# Fitting a nanobody to a charged, proline-rich surface of Ir-CPI

How do you grip a surface where carboxylates sit between prolines and glycines? Charged groups are costly to take out of water unless they find polar partners, while proline rings offer small nonpolar faces right beside them. That is the problem at this site on Ir-CPI, a Kunitz-type anticoagulant protein from the tick Ixodes ricinus.

Target sequence: ANHKGRGRPAKCKLPPDDGPCRARIPSYYFDRKTKTCKEFMYGGCEGNENNFENITTCQEECRAKKV

Starting nanobody: QVQLVESGGGLVQPGGSLRLSCAASGFTFSSSIYIRMGWFRQAPGQGLEAVAAIRSYDGSIYYADSVKGRFTISRDNSKNTLYLQMNSLRAEDTAVYYCAALVYDDSGGGYLYYYWGQGTLVTVSS

Predicted complex (target, then binder):
Amino acid sequence: ANHKGRGRPAKCKLPPDDGPCRARIPSYYFDRKTKTCKEFMYGGCEGNENNFENITTCQEECRAKKV
Amino acid sequence: QVQLVESGGGLVQPGGSLRLSCAASGFTFSSSIYIRMGWFRQAPGQGLEAVAAIRSYDGSIYYADSVKGRFTISRDNSKNTLYLQMNSLRAEDTAVYYCAALVYDDSGGGYLYYYWGQGTLVTVSS
């Protein structure tokens, strides 16, 4: 259950951004439309804060729906 | 439909300058779906390298270390056109330069998508 009652952190409203680098690092972002965390391939540089190493961290920090 | 058309490439001597243009259609630079637009290059036998980019949502600008201080990216929102001013050109800048736009399509649950131009050749040679 979501017990915090707070709005989502501002970073969770950012678009996903893979940046200009060309690595393929599995990462997660919060999708505002679905309210779920989704996988994307991060390039390794110059992204933004809506970028998490694992889905659990994304879900917790952005208050995502459980799937 | 999104289209990107590059122009301004050509042959130039070391130390020279060129200005690349990328005319965009199918979205505007003020659109909420546009994430980042910039220039990539590919030299013969090499992989694709990001050169410079502008992020729409915070205006931040990226330059590859190899071009910092020599290249300037800019945009003209009234013409929907992205520019790359390339000064102090070197032989290693020889490449096909591509304009690219990263778009976030949130229909159907979100999706990152790149649109690419056809490329314009820059040759830096004596």
């Amino acid at each position: 259950a979501n017990h915090k009652g707070r709005g989502r952190p501002a970073k969770c409203k950012l678009p996903p951004d893979d940046g200009p680098c060309r690595a393929r690092i599995p990462s997660y972002y919060f999708d505002r439309k679905t309210k779920t965390c989704k996988e994307f391939m991060y390039g390794g540089c110059e992204g933004n804060e809506n970028n998490f190493e694992n889905i659990t961290t994304c879900q917790e920090e952005c208050r995502a729906k459980k799937v | 439909q999104v289209q990107l058309v590059e122009s301004g490439g050509g042959l130039v001597q070391p130390g020279g300058s060129l200005r690349l243009s990328c005319a965009a259609s199918g979205f505007t630079f003020s659109s909420s779906i546009y994430i980042r637009m910039g220039w990539f290059r590919q030299a013969p036998g090499q992989g694709l390298e990001a050169v410079a980019a502008i992020r729409s949502y915070d205006g931040s600008i990226y330059y590859a270390d190899s071009v910092k201080g020599r290249f300037t990216i800019s945009r003209d929102n009234s013409k929907n056109t992205l520019y790359l001013q390339m000064n102090s050109l070197r032989a290693e800048d020889t490449a096909v330069y591509y304009c690219a736009a990263l778009v976030y399509d949130d229909s159907g649950g979100g999706y990152l998508y790149y649109y690419w131009g056809q490329g314009t050749l820059v040759t830096v040679s004596s």

All structures and binding effects here are computed, not measured. Numbering runs sequentially along each chain rather than following an antibody scheme. Each design is made from the running best, and its substitutions carry forward only if it does better.

## 1. S107E/Y114R

For S107E/Y114R, the predicted effect on complex formation is about nil. In CDR3, Tyr114 hydrogen-bonds to and rests against target Asp18. Arg114 makes a salt bridge there and bonds to the target's Gly19 backbone, but binder Arg36 loses those same interactions, and the new charge sits near target Arg22. Glu107 adds a backbone hydrogen bond to target Lys33. Gains and losses plausibly cancel, and the start remains the running best.

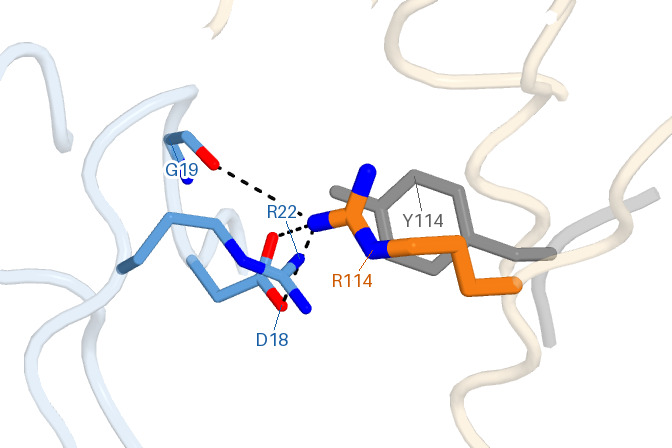
Y114R with the old side chain in gray, the new one in orange, and target Asp18, Gly19 and Arg22 in blue. These views use one predicted model apiece and draw its polar contacts as dashes; the text counts only contacts that most of the models share.

## 2. Y57M/Y114N

The model says Y57M/Y114N weakens the interface. Tyr57 in CDR2 lies against target Leu14, Pro15 and Asp17 and hydrogen-bonds to Asp17 and Asn48. Methionine has neither ring nor hydroxyl, and Asn114 may be too short for target Asp18. No reliable complex emerges, so both explanations are inferences.

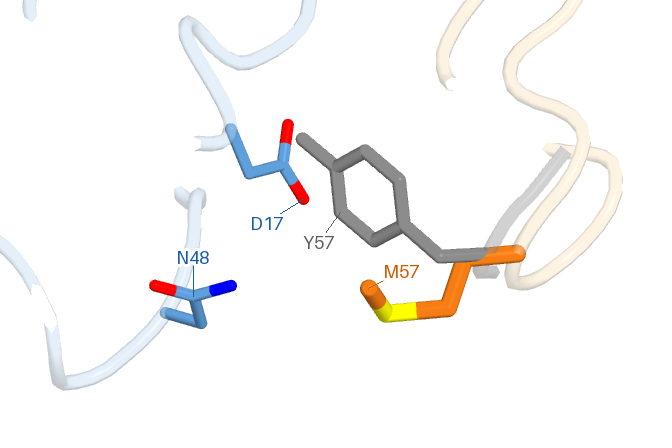
Y57M near target Asp17 and Asn48, with the old binder laid onto the new pose.

## 3. I35Y/L102K

I35Y/L102K is predicted to underperform the running best. Ile35 in CDR1 sits on target Pro15, while Leu102 in CDR3 only grazes target Asp17 and Asp18. A lysine near two aspartates looks attractive, but the model cannot place this binder with confidence. Crowding by tyrosine or an awkwardly buried charge could be responsible.

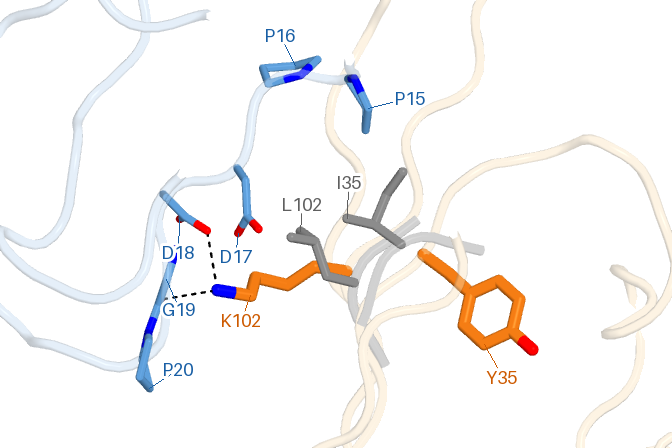
I35Y/L102K beside the target loop from Pro15 to Pro20.

## 4. Y111Q/Y114D

Following Y111Q/Y114D, predicted binding is slightly reduced. Tyr111 in CDR3 has no consistent target contact to lose, whereas Y114D replaces a hydrogen-bond partner of target Asp18 with another negative charge. Repulsion is a reasonable guess, though the new binding geometry is uncertain.

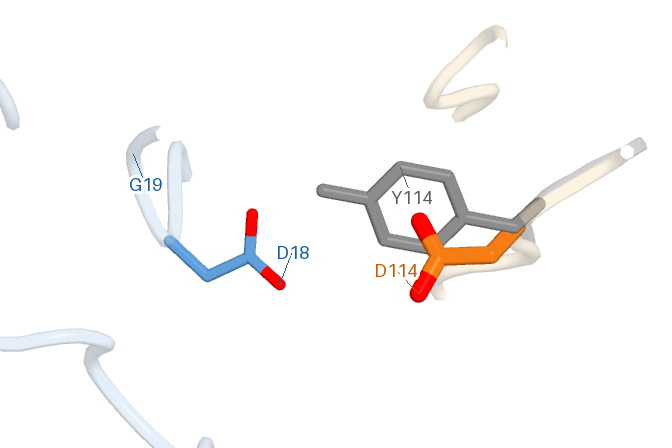
Y114D with target Asp18 and Gly19.

## 5. L102N/Y111L

L102N/Y111L strengthens predicted binding and becomes the running best. Asn102 only brushes target Asp18, and Leu111, like the tyrosine before it, has no lasting contact. Elsewhere, binder Ile35 reaches target Asp17, and binder Tyr104 and Tyr114 gain hydrogen bonds to target Tyr29 and the Gly19 backbone, respectively. Binder Arg36 loses its bonds to target Asp18 and Gly19. An amide may suit the acidic loop better than leucine, but neither substitution is isolated.

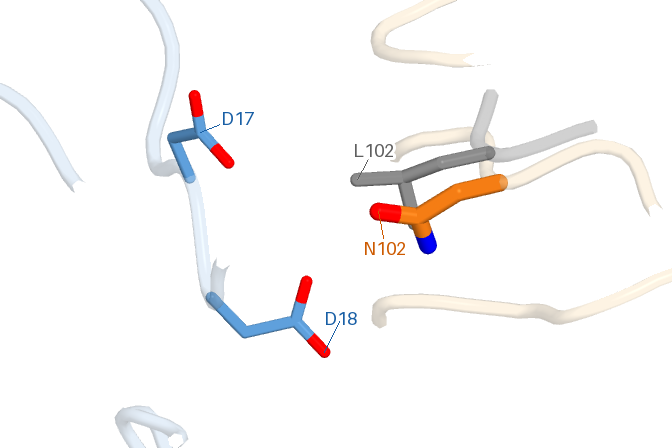
L102N with target Asp17 and Asp18.

## 6. S30P/G110S

Put simply, S30P/G110S is expected to make the binder stick slightly less tightly. CDR1 position 30 stays out of contact, and CDR3 position 110 loses its glancing approach to target Tyr29 and Lys38. Binder Asp106 gains a salt bridge to target Lys38 but also nears the like charge of target Asp31. Both substitutions restrict the backbone, which may shift the loops unfavorably.

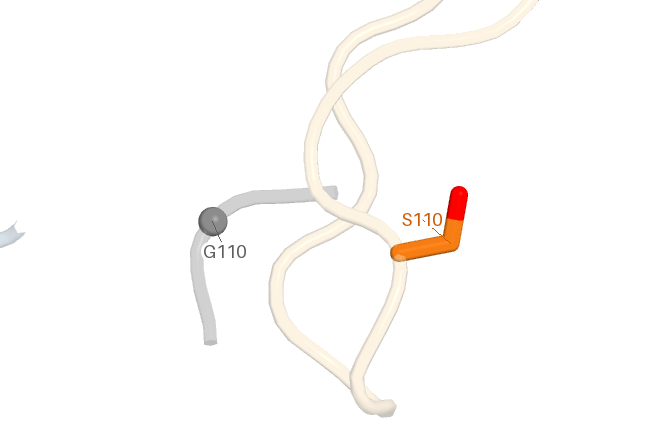
G110S, with the old binder laid onto the new pose and no target residue close enough to draw.

## 7. R36W/D106W

For R36W/D106W, the computed consequence is a slight loss in binding. In CDR1, Trp36 trades arginine's salt bridge with target Asp17 for a hydrogen bond and covers target Gly19, Pro20 and Glu46. In CDR3, where Asp106 skims target Lys33, Trp106 meets target Pro15 and makes a backbone hydrogen bond to target Arg32. Binder Ile35, however, comes off that proline. The large rings seem to displace contacts as well as add them.

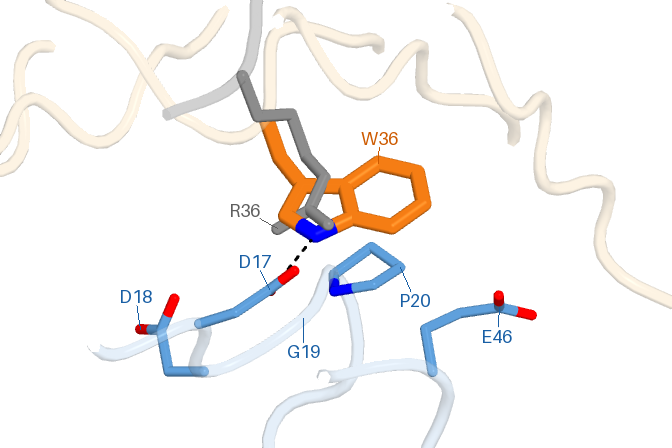
R36W among target Asp17, Asp18, Gly19, Pro20 and Glu46.

## 8. I33T/Y34I

According to the model, I33T/Y34I strengthens the interface, so both substitutions carry forward. Neither CDR1 position holds a contact with the target before or after, and the contacts do not explain the gain. An effect on loop shape next to binder Ile35 is possible.

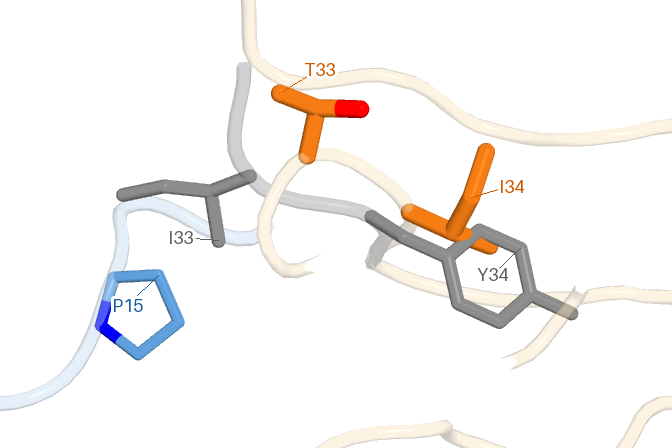
I33T/Y34I with target Pro15.

## 9. R55H/Y62F

R55H/Y62F falls behind the running best in predicted binding. Arg55 in CDR2 forms a salt bridge with target Asp17 and hydrogen-bonds to the backbone of target Glu46 and Gly47. The shorter, mostly neutral histidine manages only a hydrogen bond to Asp17. Phe62 keeps tyrosine's packing against target Pro20 and Glu46, which makes position 55 the likelier cause without proving it.

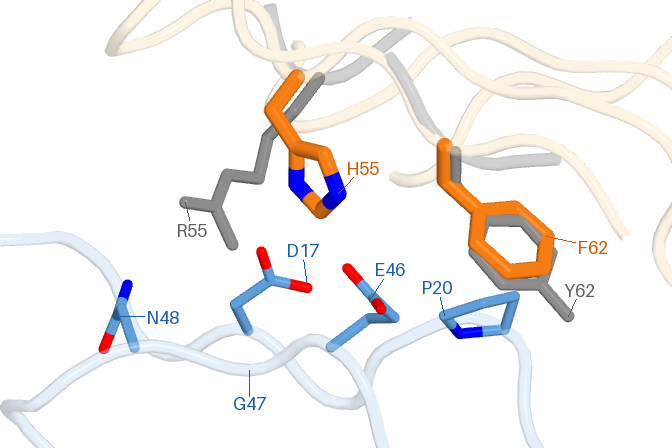
R55H/Y62F with target Asp17, Pro20, Glu46, Gly47 and Asn48.

## 10. R55K/Y57N

After R55K/Y57N, modelled binding is reduced. Lys55 preserves the salt bridge to target Asp17 and the bond to the Gly47 backbone, but drops the one to Glu46. Asn57 retains none of tyrosine's contacts with target Leu14, Pro15, Asp17 or Asn48. Keeping CDR2's positive charge is apparently not enough when so much around it is lost.

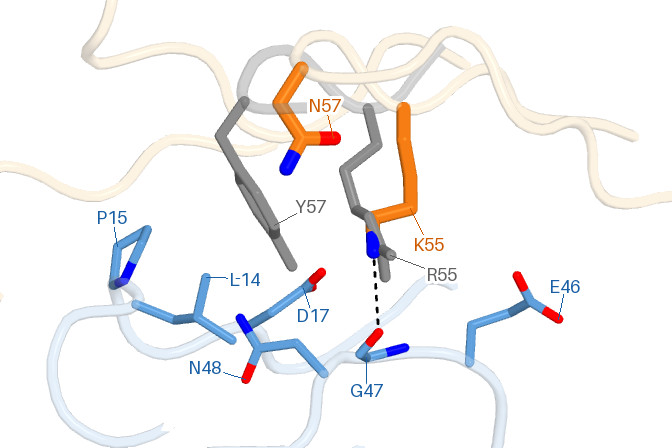
R55K/Y57N with target Leu14, Pro15, Asp17 and Glu46 through Asn48.

## 11. R36S/N102Y

R36S/N102Y strengthens computed binding and gives the new running best. Ser36 gives up all of arginine's contacts: the salt bridge to target Asp17, packing against Gly19 and Pro20, and a bond to the Glu46 backbone. Tyr102 lies against target Asp18, to which Asn102 hydrogen-bonds in the parent design.

Around them, binder Arg55 exchanges its backbone hydrogen bonds for a salt bridge with target Glu46, binder Ile35 reaches target Pro16, and the binder's framework Phe40 moves from target Pro20 to Arg22. Shrinking one side chain may make room for the other, but the credit belongs to the pair.

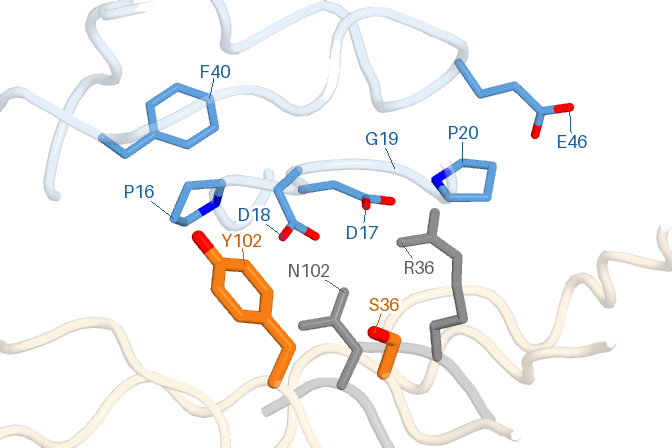
R36S/N102Y with target Pro16 through Pro20, Phe40 and Glu46.

## 12. Y57T/Y102D

In plain terms, Y57T/Y102D is predicted to make the binder hold far less tightly. Threonine probably cannot span the target's Leu14, Pro15 and Asn48 as Tyr57 does, and Asp102 puts a carboxylate where a ring meets target Asp18. The modelled complex is too uncertain to confirm either idea.

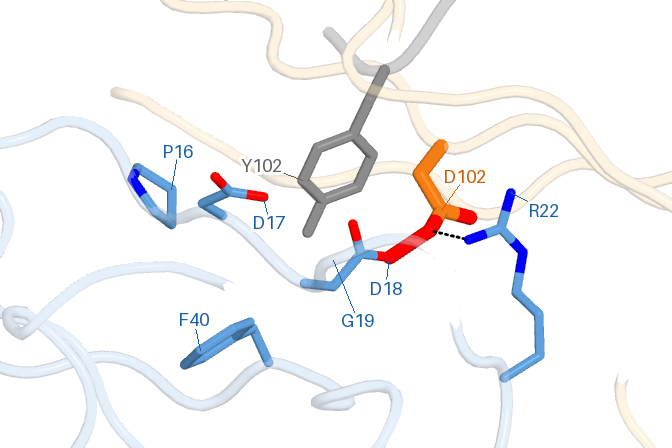
Y102D with target Pro16 through Gly19, Arg22 and Phe40.

## 13. D106Y/Y114N

With D106Y/Y114N, the predicted result is a large loss in complex formation. In the running best, Asp106 forms a salt bridge with target Lys33, and Tyr114 both touches and hydrogen-bonds to target Asp18. Removing the charge from one and the ring from the other may loosen CDR3 at both places, although there is no trustworthy pose to inspect.

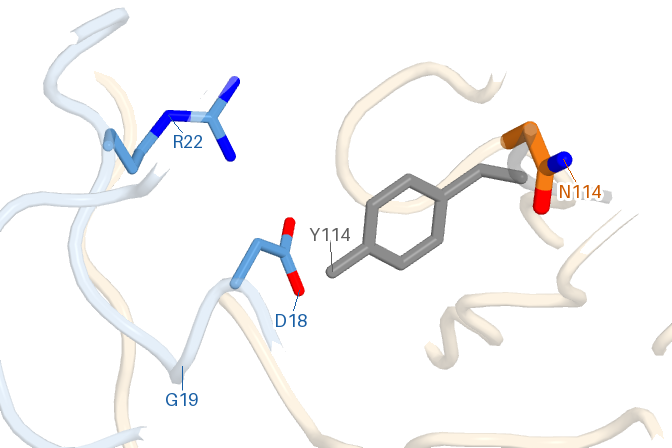
Y114N with target Asp18, Gly19 and Arg22.

## 14. Y57D/Y114F

The model says Y57D/Y114F greatly weakens the interface. Asp57 removes the ring that covers target Leu14 and Pro15 and would bring negative charge toward target Asp17. Phe114 lacks the hydroxyl available to bond with target Asp18. The binder's placement is unreliable, and the cost of that hydroxyl alone remains unknown.

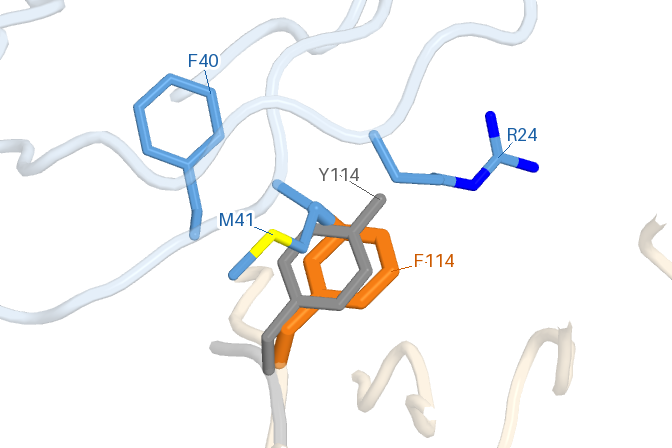
Y114F with target Arg24, Phe40 and Met41, the old binder laid onto the new pose.

## 15. Y102L/Y104W

Y102L/Y104W is computed to underperform the running best by a wide margin. Leu102 only skirts target Asp17 and Asp18, losing tyrosine's packing. In the same loop, Trp104 settles on target Pro15 and Pro16, abandoning Tyr104's hydrogen bond and packing with target Asp31. Binder Arg55 also loses its salt bridge to target Asp17. The added nonpolar contact apparently cannot repay these losses at the aspartates.

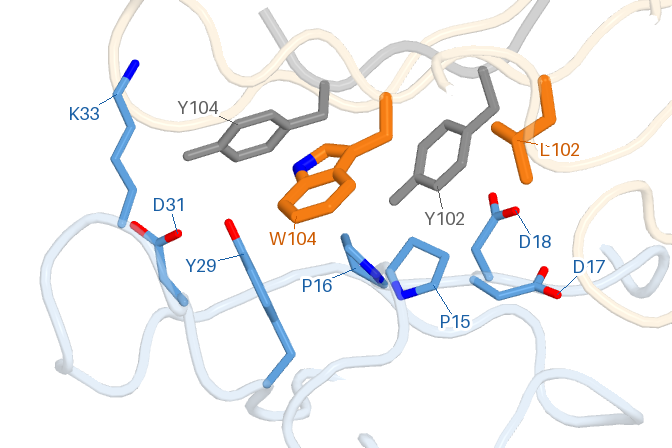
Y102L/Y104W with target Pro15 through Asp18, Tyr29, Asp31 and Lys33.

## 16. Y102K/L112A

Following Y102K/L112A, expected binding drops sharply. Leu112 in CDR3 nestles against target Pro16, Tyr29 and Phe40, a hydrophobic patch that alanine is probably too small to cover. Lys102 swaps the ring on target Asp18 for a complementary charge, yet, as in design 3, no convincing complex results.

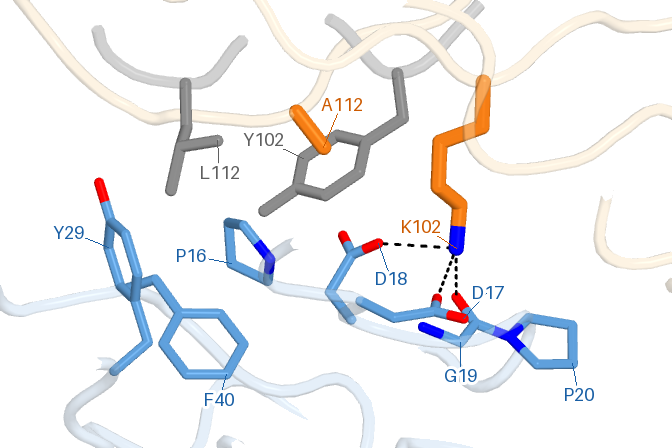
Y102K/L112A with target Pro16 through Pro20, Tyr29 and Phe40.

## 17. Y57K/D106Y

Y57K/D106Y weakens predicted binding severely. Lys57 could in principle pair with target Asp17, but it has no flat face for target Leu14 and Pro15. Tyr106 cannot keep aspartate's salt bridge to target Lys33. Without a dependable structure, either loss or both may matter.

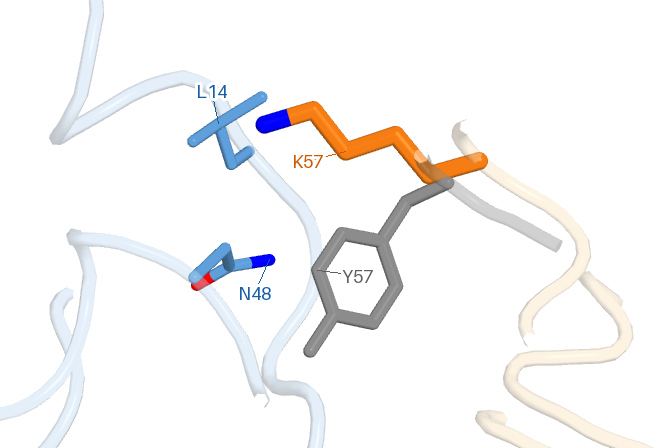
Y57K near target Leu14 and Asn48, with the old binder laid onto the new pose.

## 18. T33I/Y114D

Simply put, T33I/Y114D is predicted to make the binder stick less tightly. Asp114 replaces tyrosine's hydrogen bond and packing with a like charge beside target Asp18, and binder Leu112 slips off target Phe40. Repulsion is a natural reading. Still, Ile33, though out of contact, reverses half of design 8 and may contribute.

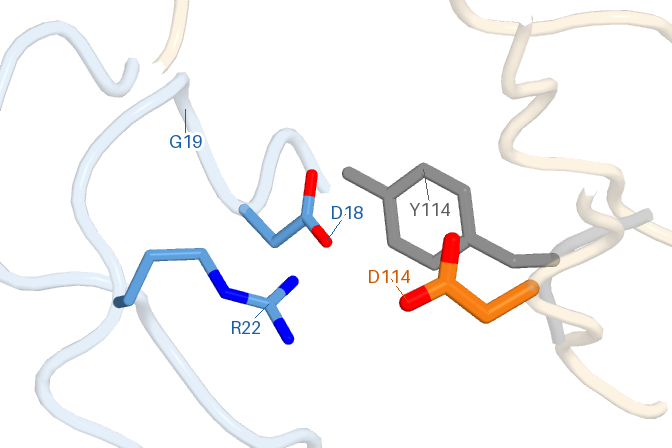
Y114D with target Asp18, Gly19 and Arg22.

## What the target wants from a binder

The overall best is design 11, which carries I33T/Y34I/R36S/L102Y/Y111L relative to the start. It is predicted to bind far better than the starting nanobody, with moderate confidence in the modelled interface.

Final sequence: QVQLVESGGGLVQPGGSLRLSCAASGFTFSSSTIISMGWFRQAPGQGLEAVAAIRSYDGSIYYADSVKGRFTISRDNSKNTLYLQMNSLRAEDTAVYYCAAYVYDDSGGGLLYYYWGQGTLVTVSS

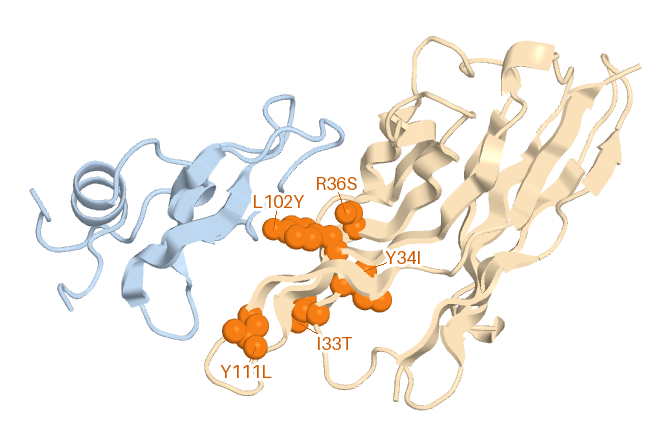
The whole final complex, with the target pale blue, the binder pale orange and the side chains that differ from the start as orange spheres.

The predictions favor tyrosines against this target's aspartates, probably because tyrosine combines a packing surface with a hydrogen-bond donor. Binder Tyr57 covers target Leu14, Pro15 and Asp17, binder Tyr102 and Tyr114 meet target Asp18, and binder Tyr104 meets target Asp31. The preference for Tyr102 appears alongside a small serine at binder position 36.

Charge is favored at particular spots: binder Arg55 with target Asp17 and Glu46, and binder Asp106 with target Lys33. The nonpolar patches take binder Ile35 on target Pro15 and Pro16, binder Ala50 and Tyr62 on target Pro20, and binder Leu112 on target Pro16, Tyr29 and Phe40. The binder's framework Phe40 and Trp116 rest against target Arg22.

Because substitutions come in pairs, each single-position preference is an inference. With that caveat, the predictions argue against replacing binder Tyr57, shortening Arg55 or Leu112, and putting aspartate at 102 or 114. They also give no support to adding positive charge or bulk just because the surface seems to invite it: the design with Arg114 only breaks even, and those with Lys102 or a new tryptophan all fall behind.